Q: The starting design is an 81-residue minibinder against a DGC domain protein from Methanomicrobiales.

Target sequence: MAFTVITCSGVSNTGKLTAQTGPALMRRCGGRIEACIAATRPTAALETAVRHADRILVLDGCGDCCGRKKLRALGVEPHLHIVATDCGIVKNGMAEPRFDEIERLSAAVMDAIRG

Starting binder: QSKSTKIKKMQKILKTLAKLLKDIDPETSKSLAKVANGDDVKSKEKGYEALDKYFMKTDDDSLERQILIEEFKILFNRLKQ

Predicted complex (target, then binder):
Amino acid sequence: MAFTVITCSGVSNTGKLTAQTGPALMRRCGGRIEACIAATRPTAALETAVRHADRILVLDGCGDCCGRKKLRALGVEPHLHIVATDCGIVKNGMAEPRFDEIERLSAAVMDAIRG
Amino acid sequence: QSKSTKIKKMQKILKTLAKLLKDIDPETSKSLAKVANGDDVKSKEKGYEALDKYFMKTDDDSLERQILIEEFKILFNRLKQ
Repeated sequence: MAFTVITCSGVSNTGKLTAQTGPALMRRCGGRIEACIAATRPTAALETAVRHADRILVLDGCGDCCGRKKLRALGVEPHLHIVATDCGIVKNGMAEPRFDEIERLSAAVMDAIRG
Repeated sequence: QSKSTKIKKMQKILKTLAKLLKDIDPETSKSLAKVANGDDVKSKEKGYEALDKYFMKTDDDSLERQILIEEFKILFNRLKQ
């Protein structure tokens, strides 16, 4: 059983963090994470990804929950929902993500999919 | 690219972003519109600050706005060099 990760992928530091963390997780967790797609992709691409997904993990940057909102508009509830700001990451406008933030978010996702 | 050319491009971007955000975040839209026509570095600094504040509240996943904001950031960084 593998996850498809849908990332917020916004311009904020936390949005960019999700976009950088998703692909990093695919490289580290290839048996548990089979695909990563940005919520910024067209609706049809998201629908196709959801249709082919075994399990869905939504990785949002903040409480705005852009990724989850977009899936809910398609009638889809994710199996897991992780929000970077709930994992100790602080919103900082349009700043670039730091490596320690990527590691922190990655660890949270790996903990959540363990099991 | 001259300083004046960068500022003119940044003016157009801020005007477009203000229009795109009018119904989404009227406060940010008004802030961007207020400084969009400025012809100096300070007015573009204020535009950057308004966008930075907007992203304290949201991640905003619009591809159209992303393209404009990234171009604005590039021009702003070059303007400050």

How does the binder sit?

A: All structures and binding effects here come from computation, not measurement. The binder uses helices 3 and 4 and the loop between them. On helix 3, Tyr48, Leu51, Asp52 and Phe55 gather around target Met94. In the loop, Asp59 reaches among target Cys8, Val11, Ser12 and Lys91. On helix 4, Gln66 rests against target Val11, while Glu70 and Lys73 form salt bridges with target Lys16 and Glu96, respectively. This design is the template until a mutant improves on it.

Q: Is it correct to say that D59L outperforms the template?

A: Incorrect; it is predicted to underperform. Binder Asp59 hydrogen-bonds to target Ser12, Thr14 and nearby backbone, and pairs with target Lys91. Leucine is similar in size, but its side chain can do none of this, which probably explains the loss. The mutant has no reliable modelled placement.

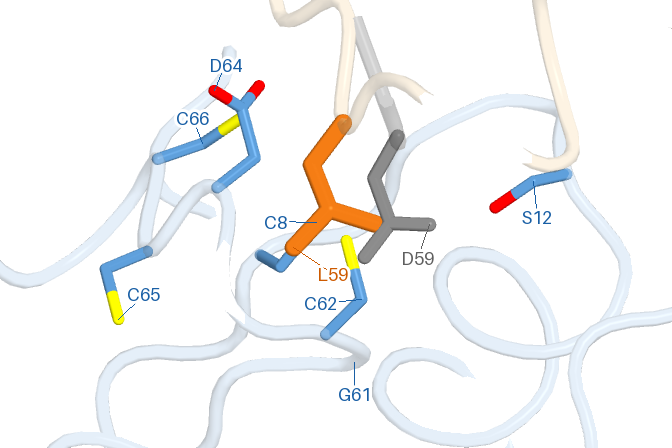
D59L overlaid on the template's pose, with the old side chain gray, the new one orange and target residues, including Cys8, Ser12 and Cys62, blue. In every panel, a dashed line is a polar contact in that particular model; only those that persist from model to model count as bonds in the text.

Q: How would L51M change the interaction with the target?

A: By the prediction, it likely wouldn't. Either side chain lies against target Met94 from helix 3, so both seem to supply adequate nonpolar surface. Binder Ile69 gains contact with target Val11 while binder Asp59 loses some contacts. The template keeps Leu51.

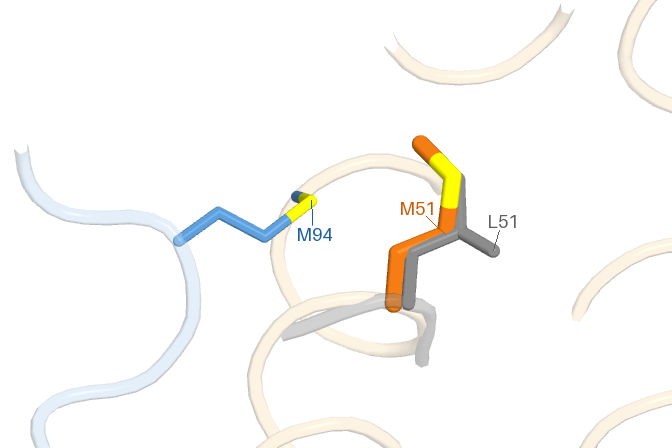
L51M beside target Met94.

Q: Is L63E worse at binding than the template?

A: No, it's predicted to be better. Binder Leu63, on helix 4, has no consistent partner, whereas glutamate grazes target Arg41. Attraction between opposite charges may help, although the contact is marginal and binder Met56 and Asp59 also rearrange their contacts. L63E joins the template.

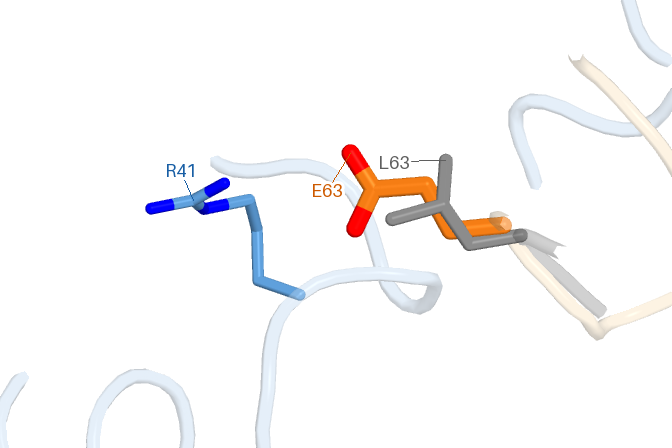
L63E with target Arg41.

Q: Would you classify binding with D61I as increased, decreased or unchanged?

A: Greatly decreased, in the prediction. Asp61, in the binder's loop, only brushes target Thr40 and Lys70 in this template, and the isoleucine mutant cannot be placed with confidence. Such light contacts don't explain so large a drop. The substitution is left out.

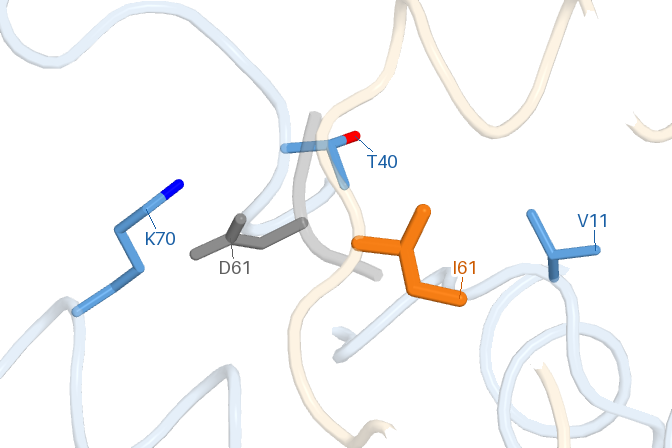
D61I overlaid on the template's pose, near target Val11, Thr40 and Lys70.

Q: Is it correct to say that D61L outperforms the template?

A: Correct; it is predicted to do so by a wide margin. Where aspartate hardly reaches the target, leucine nestles against target Cys8, Thr40 and Cys66, and binder Ile69 also meets target Val11. Hydrophobicity alone cannot be the reason, given the isoleucine result. Shape may matter: leucine branches farther from the backbone, which could suit the loop in these surroundings. D61L is carried forward.

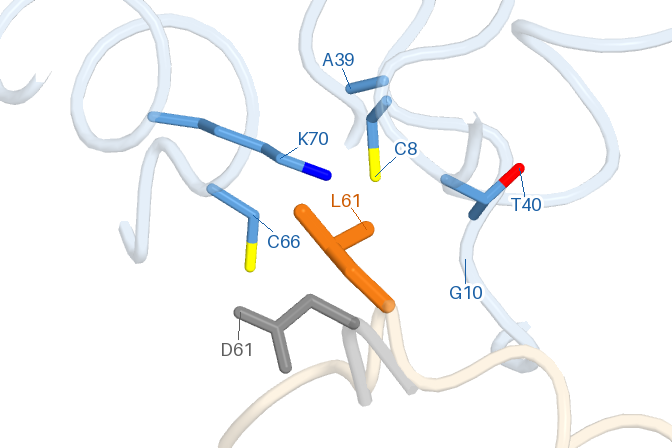
D61L among target Cys8, Thr40, Cys66 and Lys70.

Q: How would S4K/Y54F/E71L change the interaction?

A: It is expected to weaken it severely. Binder Ser4, Tyr54 and Glu71, on helices 1, 3 and 4, have no lasting target contacts, yet the mutant has no dependable bound arrangement. The contacts offer no explanation, and no single substitution can be blamed. The template stands.

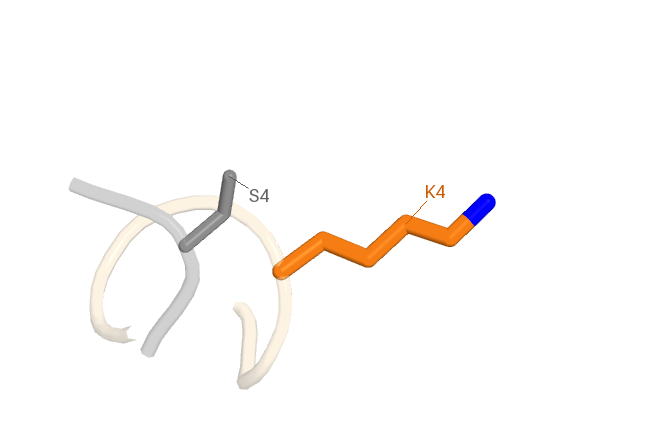
S4K overlaid on the template's pose, with no target residue near enough to draw.

Q: Is F55V/L61D/Q66K worse at binding than the template?

A: Yes, it's predicted to be far worse. In the template, Phe55 spans target Val11, Ser12, Gly93 and Met94, Leu61 lies by target Cys8 and Cys66, and Gln66 hydrogen-bonds to the backbone of target Ser9. How the mutant docks is uncertain. Undoing the favorable D61L plausibly contributes, but the effects cannot be separated, and none of these substitutions is kept.

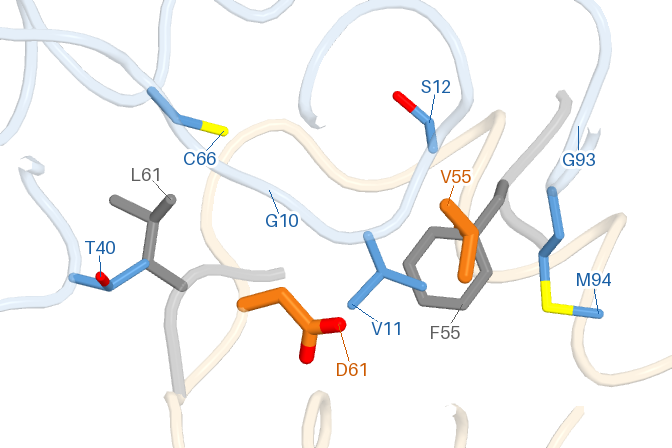
F55V/L61D overlaid on the template's pose, with target Val11, Thr40, Cys66 and Met94.

Q: Does Q66V leave binding increased, decreased or unchanged?

A: Sharply decreased, as computed. Valine on helix 4 still touches target Val11, but lacks the amide that lets glutamine bond to the backbone of target Ser9. That bond may matter in this template, which retains Gln66.

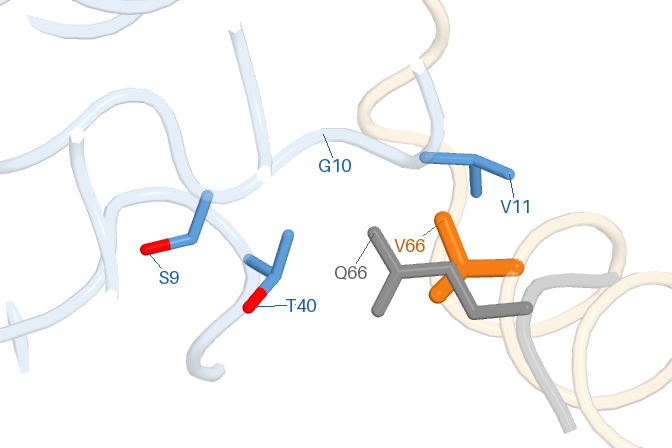
Q66V near target Ser9, Gly10, Val11 and Thr40.

Q: Is it correct to say that I69M outperforms the template?

A: Incorrect; its predicted binding is weaker. Both side chains reach target Val11 from helix 4, so the contacts don't reveal why. The more flexible methionine may cost more to hold in place. Binder Ile69 stays.

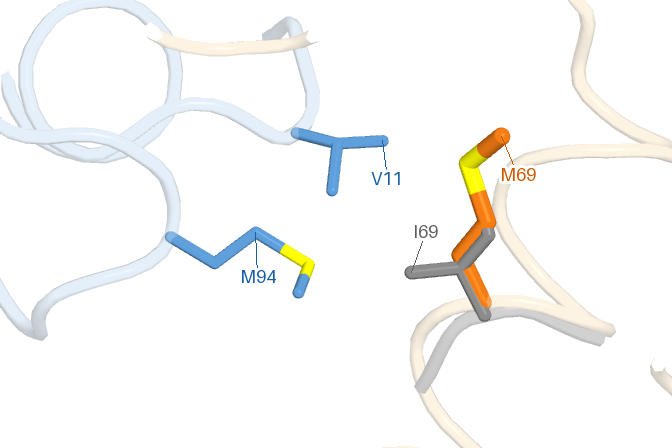
I69M with target Val11 and Met94.

Q: How would F55V alone change the interaction?

A: It would weaken it, according to the prediction. Valine keeps phenylalanine's target neighbors, Val11, Ser12, Gly93 and Met94, and its backbone bond to target Lys91. Nearby, another backbone bond to that lysine passes from binder Thr58 to Met56, and binder Asp59 sits less snugly against target Ser12. The smaller side chain may fit less well with the loop as it stands. The template keeps Phe55.

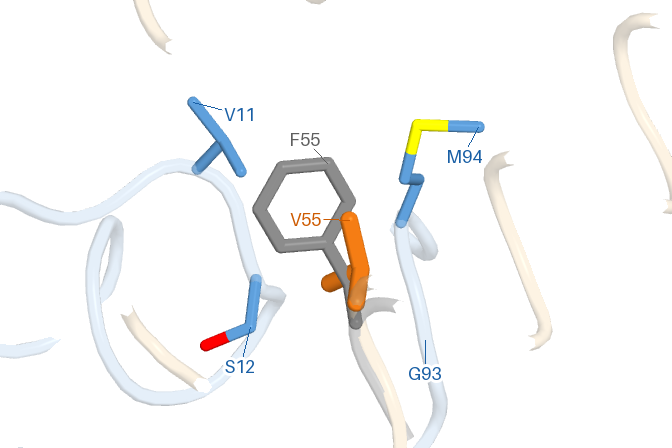
F55V among target Val11, Ser12, Gly93 and Met94.

Q: Is Y48W/M56H/T58W worse at binding than the template?

A: Yes, much worse in the prediction. Binder Tyr48 leans on target Met94, binder Met56 on target Asn92 and Gly93, and binder Thr58 hydrogen-bonds to target Asp64 and Lys91. Bulky rings could crowd this stretch of helix 3 and loop, and threonine's hydroxyl is lost, but without a trustworthy structure that is conjecture. The template is unchanged.

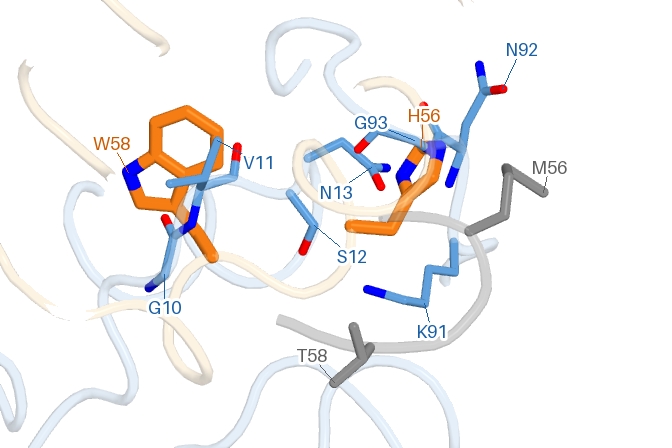
M56H/T58W overlaid on the template's pose, near target Ser12, Lys91, Asn92 and Gly93.

Q: How would you classify the effect of M56L/K57G/E70N on binding?

A: As a large predicted decrease. On helix 3, Met56 contacts target Asn92 and Gly93, and Lys57 skims target Lys91. On helix 4, Glu70 pairs with target Lys16, though it also lies near the like-charged target Glu96. The mutant's position is unresolved. Asparagine cannot form the salt bridge and glycine may loosen the helix, but neither effect is isolated. All three substitutions are dropped.

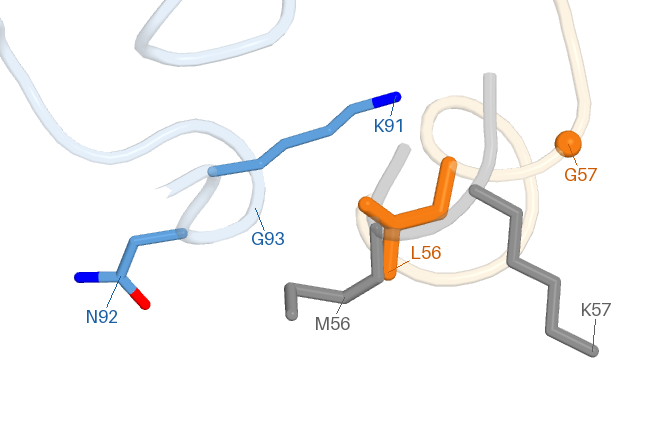
M56L/K57G beside target Lys91, Asn92 and Gly93.

Q: Is it correct to say that F55A/L61I/Q66V outperforms the template?

A: Correct; it is predicted to bind better, and becomes the template. Binder Ala55 keeps target Val11 and Ser12 but gives up Gly93 and Met94. Binder Ile61 meets target Val11 in place of leucine's partners. Binder Val66 loses the bond to target Ser9 and rests on target Val11 and Thr40. Binder Asp59 gains contact with target Cys8 and a backbone bond to target Asp64.

Q66V alone is harmful, as are isoleucine at binder position 61 and a smaller residue at 55 in earlier templates. The three together may let the binder settle differently around target Val11, so the credit belongs to the combination.

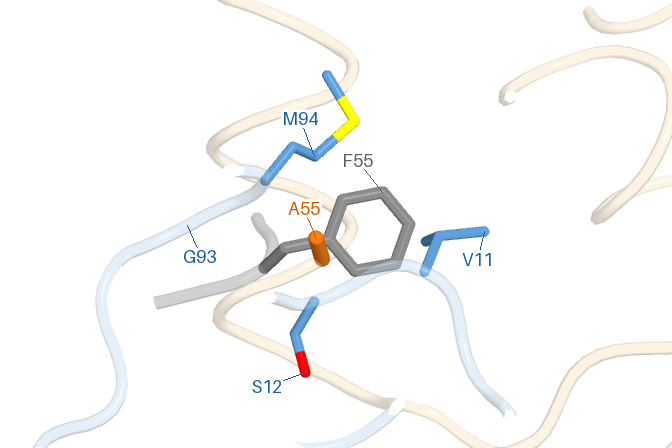
F55A with target Val11, Ser12, Gly93 and Met94.

Q: How would K9E change the interaction?

A: It is expected to make little difference. Neither lysine nor glutamate at this helix 1 position engages the target, so the charge reversal is probably too remote to matter. The template retains Lys9.

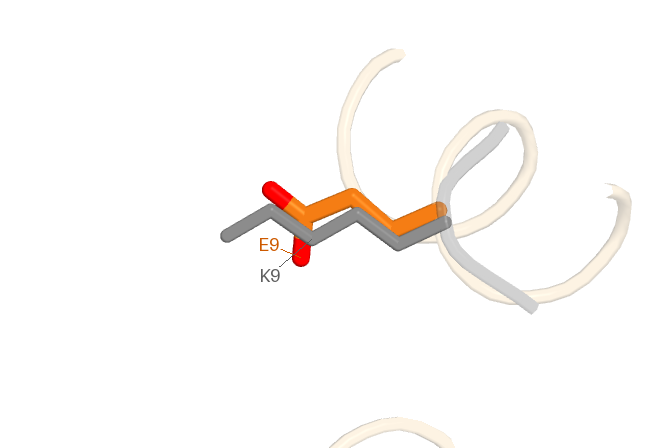
K9E, with no target residue close enough to show.

Q: Is D59L worse at binding than the present template?

A: Yes, it's predicted to be far worse. Binder Asp59 now touches target Cys8 and Gly10 and hydrogen-bonds to target Val11, Ser12 and Asp64. With leucine, the complex again cannot be modelled reliably. The site appears to need hydrogen-bond acceptors in both templates, and the aspartate stays.

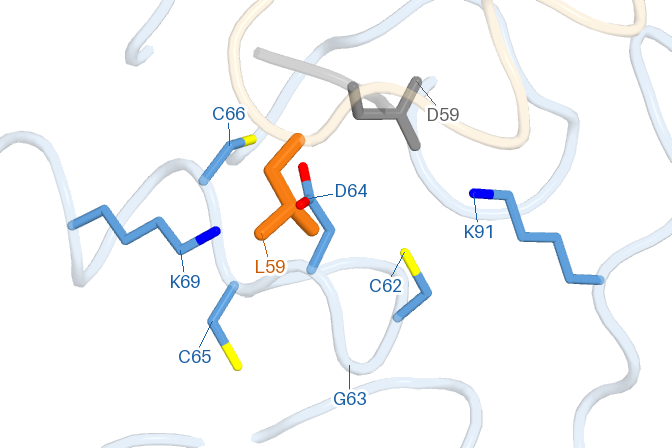
D59L overlaid on the template's pose, near target Cys62, Asp64, Cys66 and Lys91.

Q: Would you classify binding with V66K as increased, decreased or unchanged?

A: Decreased, as modelled. Lysine keeps target Val11 and restores a bond to the backbone of target Ser9, but loses valine's contact with target Thr40. Binder Ala55 parts from target Val11. Binder Glu63 exchanges its backbone bond with target Thr40 for another hydrogen bond there, and loses its salt bridge to target Arg41. These losses seem to outweigh the gains, so the template keeps Val66.

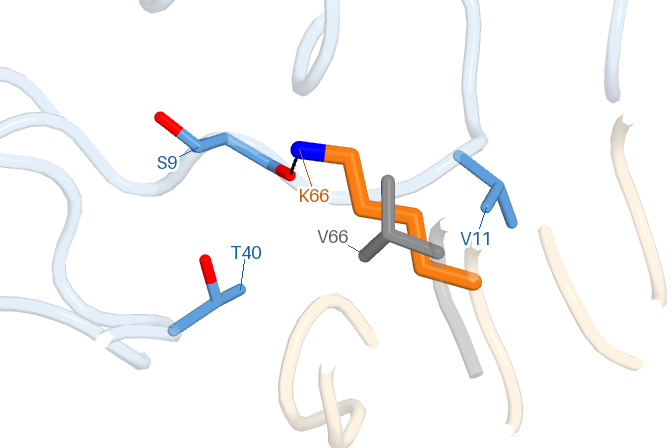
V66K beside target Ser9, Val11 and Thr40.

Q: Which design is best overall?

A: The one carrying F55A/D61I/L63E/Q66V relative to the start, which it far surpasses in predicted binding. Its interface is modelled with confidence.

Final binder: QSKSTKIKKMQKILKTLAKLLKDIDPETSKSLAKVANGDDVKSKEKGYEALDKYAMKTDDISEERVILIEEFKILFNRLKQ

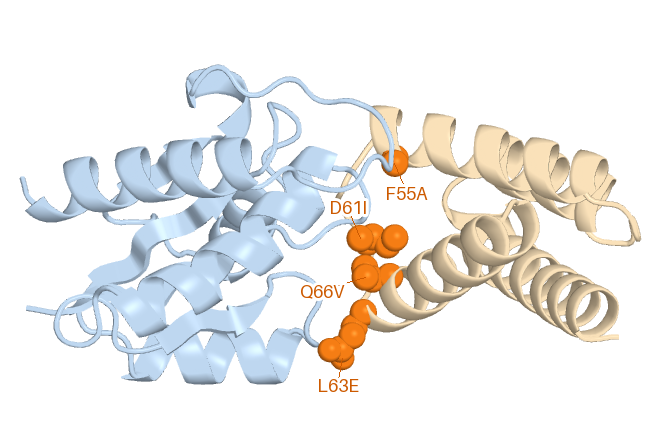
The whole final complex, with the target pale blue, the binder pale orange and side chains that differ from the start as orange spheres.

Q: What does this target want from a binder?

A: The predictions favor aspartate at binder position 59, bonding into the target loop around Ser12, and glutamate at 63, near target Arg41. They favor nonpolar side chains around target Val11, best supplied by binder Ala55, Ile61 and Val66 as a set, alongside Ile69. With binder Phe55 and Gln66 present, leucine is preferred at 61.

Target Met94 is covered by binder Tyr48 and Leu51, with methionine tolerated at 51. Binder Asp60, Glu70 and Lys73 complement target Lys70, Lys16 and Glu96, though their individual worth is untested.

The predictions argue against leucine at binder position 59, methionine at 69 and lysine at 66, and against assuming that a substitution at 55, 61 or 66 behaves the same once its neighbors change.